Designing a helical minibinder against a bacterial four-helix bundle

The site on this bacterial four-helix bundle protein poses a problem of mixed chemistry. Hydrophobic side chains line its helices, but lysines, arginines and acidic residues lie among them. A binder has to cover the greasy surface without stranding those charges away from water or a partner.

The target sequence is: MNKEELKARTKKYALRVIKLVEALPKTTTGRTIGNQLIRSGTSIGANYRAALRARSKLEFIAKLGIVVEEADESAFWLEIIITTSEGQSEKVF

The starting binder, whose two helices lie against the site, is: SLEALRAYKQAFEDLHDLVKPGYEDFLRATREWERRRAAAEDGGDDAERRRRLEARGEREIEEKFEELLEGMERVIEAIERADEAAEQ

Structure prediction before any mutation:
Amino acid sequence: MNKEELKARTKKYALRVIKLVEALPKTTTGRTIGNQLIRSGTSIGANYRAALRARSKLEFIAKLGIVVEEADESAFWLEIIITTSEGQSEKVF
Amino acid sequence: SLEALRAYKQAFEDLHDLVKPGYEDFLRATREWERRRAAAEDGGDDAERRRRLEARGEREIEEKFEELLEGMERVIEAIERADEAAEQ
Repeated sequence: MNKEELKARTKKYALRVIKLVEALPKTTTGRTIGNQLIRSGTSIGANYRAALRARSKLEFIAKLGIVVEEADESAFWLEIIITTSEGQSEKVF
Repeated sequence: SLEALRAYKQAFEDLHDLVKPGYEDFLRATREWERRRAAAEDGGDDAERRRRLEARGEREIEEKFEELLEGMERVIEAIERADEAAEQ
């Protein structure tokens, strides 16, 4: 995939994260986790784009390190929502 | 649905699992090639050997970078499919 195509896909990715958050429960928990997911999920896209524009190996490594951390955090927030939803009705989604 | 949420979670876990080992290997390989390059410059007597070593190291780092890019593409596609399924 060339650089321009990947930039377009990371933007599309970020918009999908926002759409996911809008589908979360309208509860205190859903709102709180949604705010965290917006930050961590969109941060992945932004830093991956920055890595593609990196002008040094050190900058590239730094941006990828952030992607790793935010991906782990995003998965954690989704795990919490899924666990909460499994204890509730299927209407969560 | 819970199925769509699990797909999203799995996509982020796949991204993390794909990127983290490659990132750590990339970081380690970069440090090792820099160390070997520095040692060769201090006691090196064969510039051609040094150039081959540097070229090999750079190629390995580039290969890891391309693997990360391909993995990110697959994760983006998986997230897009999960989002489409949730809208059905």

All structures here come from models, and the effects on binding are computed from them rather than measured. Each candidate adds mutations to the best binder so far, called the template, and is compared with it.

The first candidate carries p.Val19Leu and p.Ile76Trp, and is predicted to bind more tightly. Binder Trp76 keeps the isoleucine's contact with target Tyr13 and extends to Arg9, whose side chain is a plausible partner for a broad ring. Binder Leu19 only grazes the target, and binder Asp83 loses its salt bridge to target Lys19. The tryptophan is the likelier contributor, but the mutations are not separated. Both enter the template.

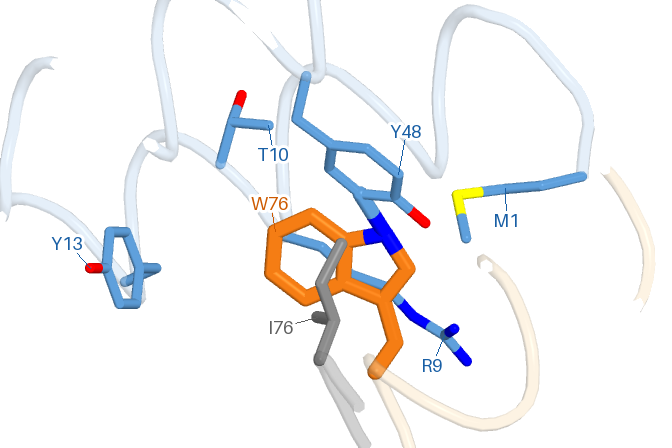
The p.Ile76Trp site with target Arg9, Tyr13 and Tyr48, showing the old side chain in gray, the new one in orange and target residues in blue. Each close-up shows one of several predicted models, with close polar atoms joined by dashes; the text follows the consensus of the predictions, so the two can differ.

With p.Thr30Val, p.Glu73Lys and p.Asp83Glu, predicted binding is weaker. Binder Val30 settles against target Leu58, but binder Glu83 loses the aspartate's salt bridge to target Arg16. Binder position 73 has no stable contact either way, although a lysine adds positive charge near a basic patch. Either polar mutation could be responsible, and the template stays.

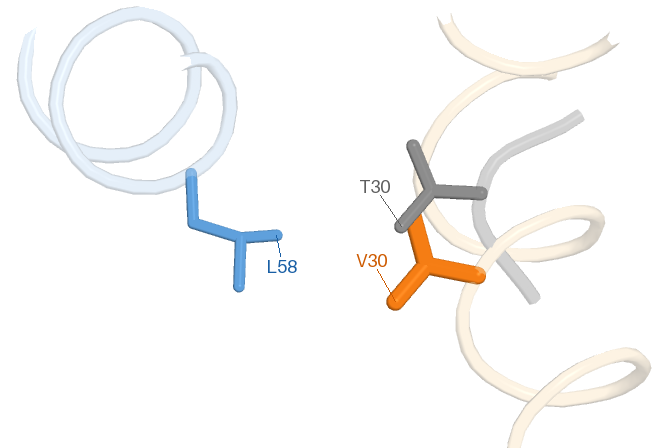
The p.Thr30Val site beside target Leu58.

On its own, p.Ile79Phe gives a predicted gain. In the template, binder Ile79 makes no consistent contact, whereas phenylalanine reaches target Tyr13 and Arg16. A longer, flat side chain probably fills space between the tyrosine ring and the arginine. Phe79 is carried forward.

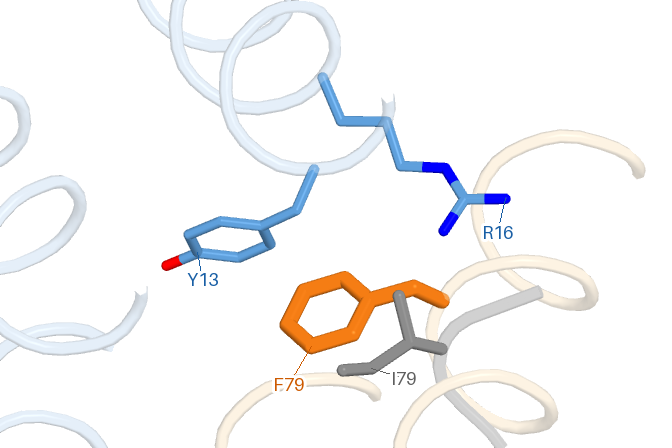
The p.Ile79Phe site with target Tyr13 and Arg16.

Combining p.Tyr8Phe, p.Leu15Met and p.Tyr23Phe leaves predicted binding about the same. Binder Phe8 still meets target Leu20, while Met15 gives up target Val67 and Phe23 gives up target Val68. A salt bridge appears between binder Glu80 and target Arg9. These conservative swaps may be individually harmless or may offset one another. None is kept.

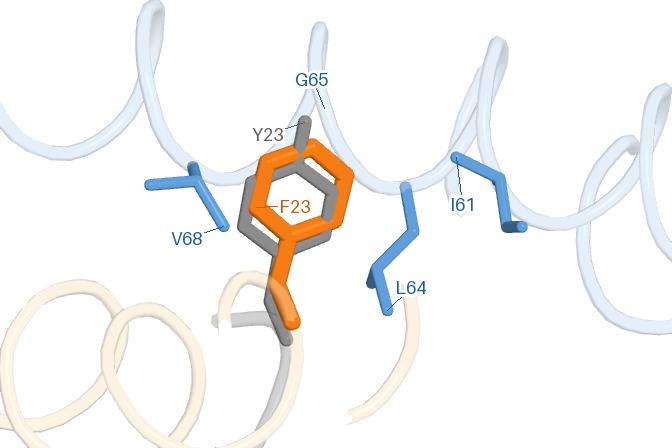
The p.Tyr23Phe site with target Ile61, Leu64, Gly65 and Val68.

The single mutation p.Phe12Leu brings a predicted loss. Binder Phe12 spans target Tyr13, Ile44, Ser74, Ala75 and Leu78, but leucine no longer reaches Tyr13 or Ile44. Being hydrophobic is evidently not enough here, and the hollow seems to need the ring's size. The template keeps phenylalanine.

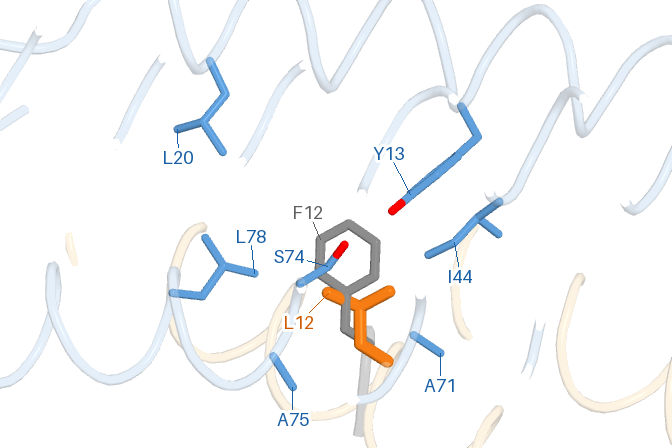
The p.Phe12Leu site amid target Tyr13, Ile44, Ser74, Ala75 and Leu78.

Next comes p.Thr30Tyr, which is predicted to bind more tightly. Binder Thr30 touches target Ile61, while tyrosine lies against Lys57 and Leu58. Its ring can cover both a leucine and the hydrocarbon stem of a lysine, with a hydroxyl that tolerates water, which may explain the gain. Tyr30 joins the template.

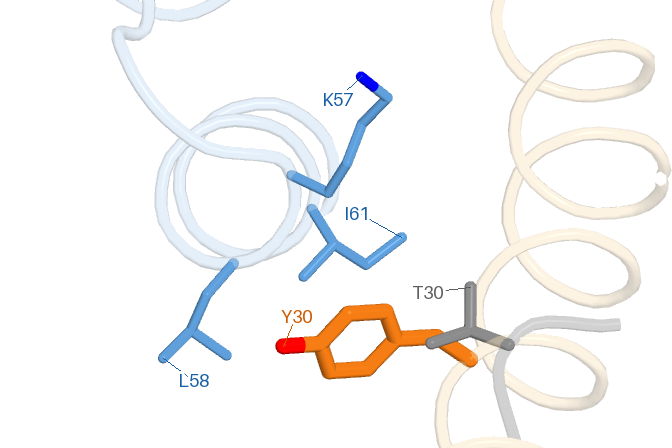
The p.Thr30Tyr site with target Lys57, Leu58 and Ile61.

For p.His16Tyr with p.Phe65Lys, predicted binding is stronger. Binder Tyr16 meets target Val68 and Asp72, just as histidine does. Binder Lys65 retains target Phe60 but drops Lys57, and binder Phe26 picks up target Leu64. These modest shifts do not clearly explain the result or single out either mutation. Both are adopted.

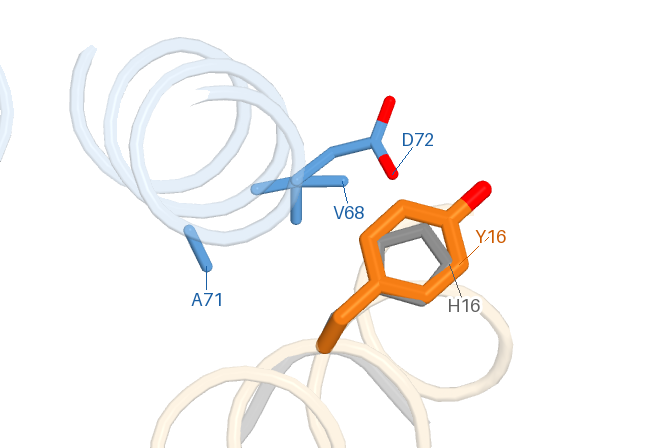
The p.His16Tyr site with target Val68, Ala71 and Asp72.

A candidate with only p.Trp76Leu is predicted to bind more weakly. Binder Trp76 now spans target Arg9, Tyr13 and Tyr48, whereas leucine touches Arg9 and Thr10 and leaves both tyrosines. Binder Phe26 and Leu68 also slip off target Leu64. This isolates the tryptophan's value and suggests that its broad ring is what suits this aromatic patch. Trp76 stays.

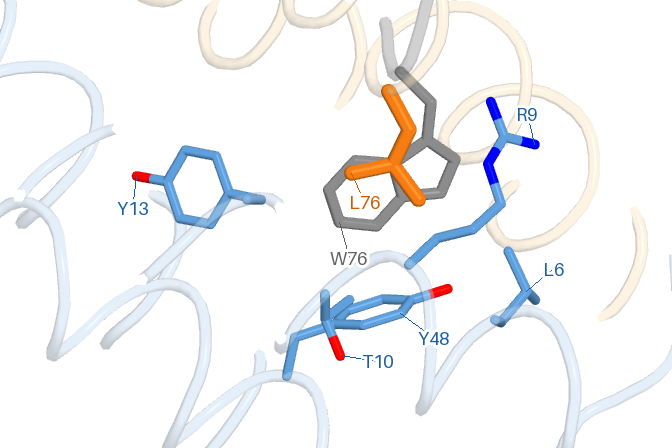
The p.Trp76Leu site with target Arg9, Thr10, Tyr13 and Tyr48.

Together, p.Arg6Phe, p.Leu15Pro and p.Glu73Thr produce a large predicted loss. The model cannot place this binder reliably, so its new contacts are unknown. In the template, binder Arg6 and Glu73 pair with target Glu86 and Arg9, and binder Leu15 rests on target Ile44 and Ala71. Proline inside a helix breaks backbone hydrogen bonding, making it the main suspect, though the removed charges may also matter. All are discarded.

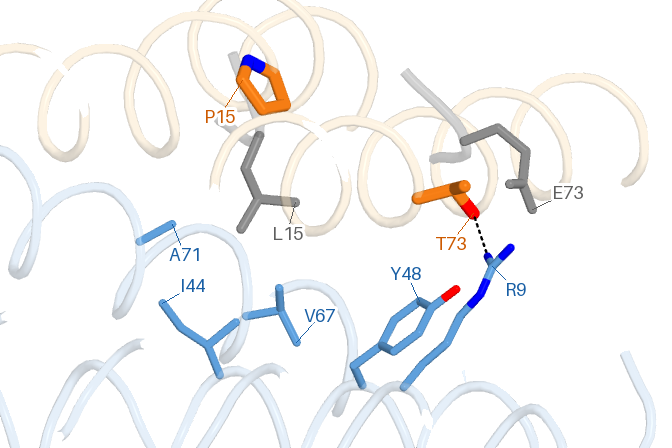
The p.Leu15Pro and p.Glu73Thr sites with target Arg9, Ile44, Tyr48 and Ala71.

With p.Glu80Trp alone, predicted binding is weaker. Binder Glu80 only brushes target Arg16, while tryptophan lies against Lys12 and Tyr13. However, binder Trp76 loses target Arg9, and contacts with target Leu64 disappear. The extra ring may crowd its neighbor, and it removes an acid from a basic region. The template is unchanged.

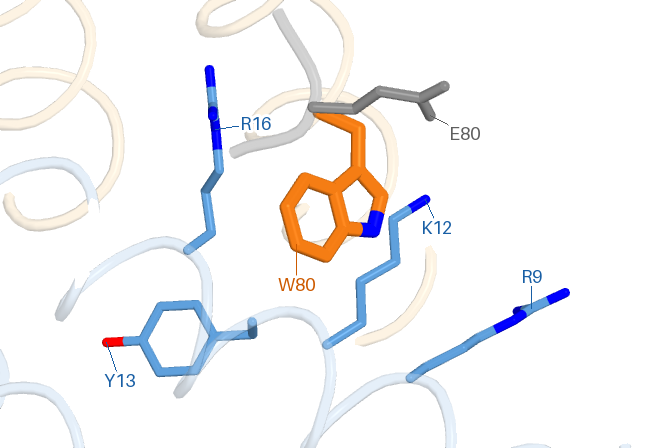
The p.Glu80Trp site with target Arg9, Lys12, Tyr13 and Arg16.

The set p.Phe26Tyr, p.Glu80Asp and p.Asp83Ala yields a predicted gain. Binder Asp80 forms salt bridges with target Lys12 and Arg16, while binder Ala83 gives up its bridge to Arg16 but still touches it. The shorter acid at 80 may position its charge better. Binder Tyr26 keeps target Phe60 and Ile61 but loses Leu64, and binder Leu5 gains target Ala23, Leu24 and Leu78. The credit cannot be divided, and the whole set is retained.

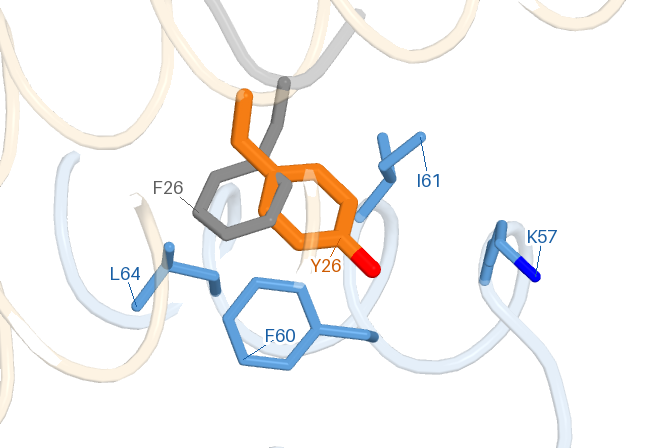
The p.Phe26Tyr site with target Lys57, Phe60, Ile61 and Leu64.

A candidate bearing p.Leu27Glu, p.Ile61Leu and p.Leu69Gln is predicted to bind more tightly. Each position keeps its partner: binder Glu27 meets target Ile61, binder Leu61 meets target Lys57, and binder Gln69 meets target Leu52. Binder Glu58 and Lys65 gain target Lys57 and Leu52, respectively. Long polar side chains may suit the rim by offering a hydrocarbon stem and a wet tip, but the contacts leave the cause uncertain. This becomes the template.

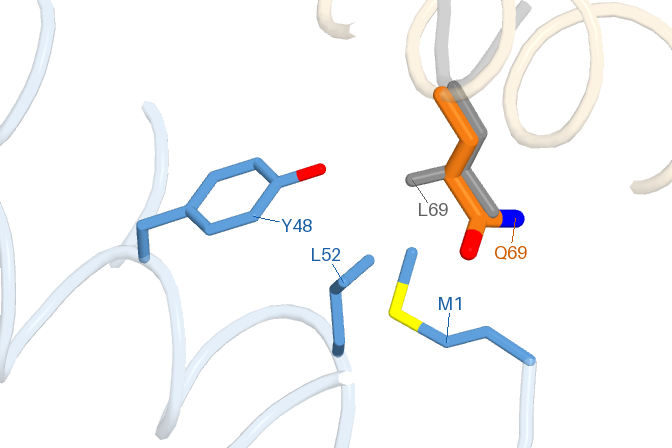
The p.Leu69Gln site with target Met1, Tyr48 and Leu52.

Introducing p.Tyr8Ala, p.Tyr26Phe and p.Trp76Asp results in a predicted loss. Binder Tyr8 hydrogen-bonds to the target backbone at Arg16 and Leu20, whereas alanine merely touches Leu20. Binder Phe26 keeps its partners and adds target Lys57. Binder Asp76 forms a salt bridge with target Arg9 but abandons Tyr13 and Tyr48. The new ion pair apparently cannot repay the lost aromatic surface, and the template stands.

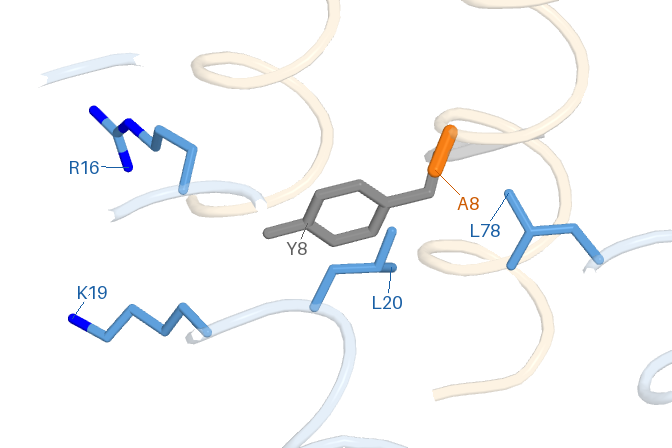
The p.Tyr8Ala site with target Arg16, Lys19, Leu20 and Leu78.

When p.Tyr16Thr, p.Tyr26Gln and p.Glu87Asp are combined, predicted binding is weaker. Binder Thr16 only skims target Val68 and Asp72, which the tyrosine covers. Binder Gln26 still meets target Phe60 and Ile61, and binder Asp87 gains a salt bridge to target Lys19. Removing the rings probably outweighs that bridge, though neither removal is tested alone. None is carried forward.

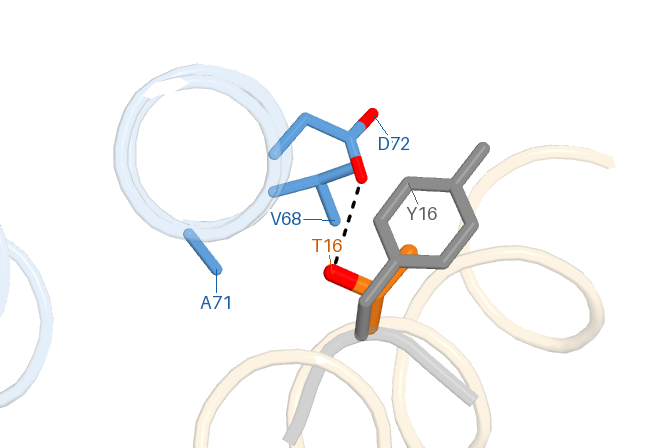
The p.Tyr16Thr site with target Val68, Ala71 and Asp72.

The pair p.Tyr30Asp and p.Leu68Val is predicted to bind more weakly. Binder Asp30 keeps target Lys57 and Ile61 but loses Leu58, and binder Trp33 and Glu58 leave target Lys57. Binder position 68 is marginal to the interface with either residue. Losing the tyrosine is the likelier cause, consistent with its predicted gain on its own. The template is retained.

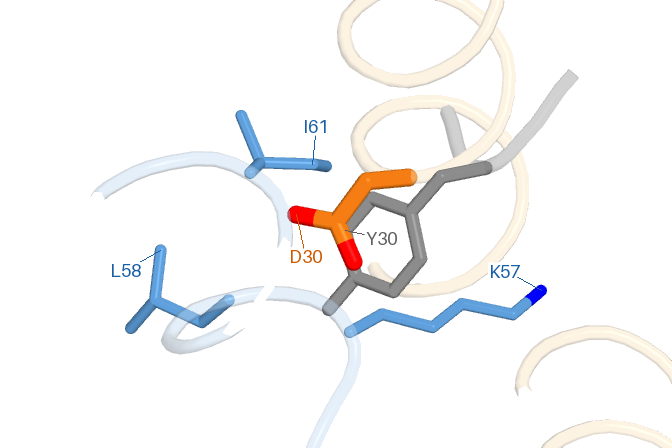
The p.Tyr30Asp site with target Lys57, Leu58 and Ile61.

The mutation p.Phe79Thr gives a predicted loss. Binder Thr79 loses target Tyr13 and scarcely reaches Arg16, and binder Tyr8 loses its hydrogen bond to the backbone of target Leu20. Like isoleucine, threonine is short and branched near the backbone, so it probably cannot bridge the gap that the ring fills. Phe79 remains.

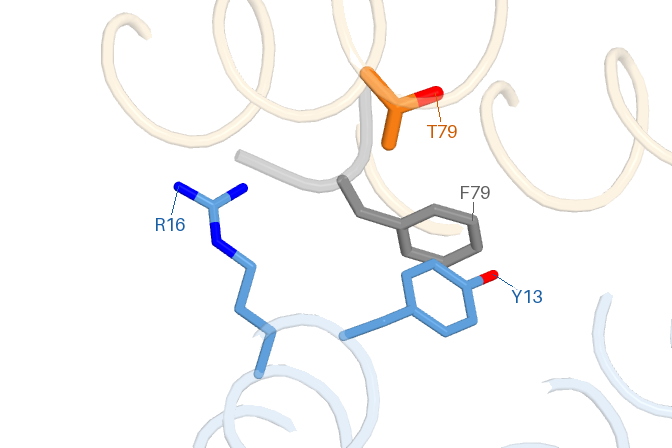
The p.Phe79Thr site with target Tyr13 and Arg16.

The best design overall is the template completed by p.Leu27Glu, p.Ile61Leu and p.Leu69Gln. It is predicted to bind far more tightly than the starting binder, with a confidently modelled interface.

Its sequence is: SLEALRAYKQAFEDLYDLLKPGYEDYERAYREWERRRAAAEDGGDDAERRRRLEARGERELEEKKEELQEGMERVWEAFDRAAEAAEQ

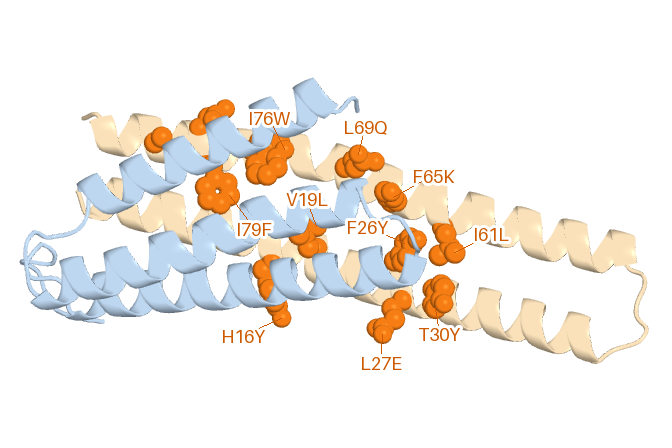
The final complex, with the target in pale blue, the binder in pale orange and side chains that differ from the start as orange spheres.

Against this target, the predictions favor large aromatic side chains at particular binder positions. The clearest evidence supports Phe12 among target Ile44, Ala75 and Leu78, Tyr30 over target Lys57 and Leu58, Trp76 across target Arg9, Tyr13 and Tyr48, and Phe79 against target Tyr13 and Arg16. Binder Tyr8, Tyr16 and Tyr26 have support only from grouped mutations. Along with binder Leu15, Leu19 and Tyr23, they extend the covered surface from target Leu20 to Phe60.

Around this core, the predictions favor acids facing the target's basic residues: binder Asp80 with Lys12 and Arg16, Glu73 with Arg9, and Glu58 with Lys57. Long polar side chains are accommodated at binder positions 27, 65 and 69. The models argue against shrinking the key rings, even in exchange for a salt bridge, against tryptophan at binder position 80, and probably against proline within the binding helix.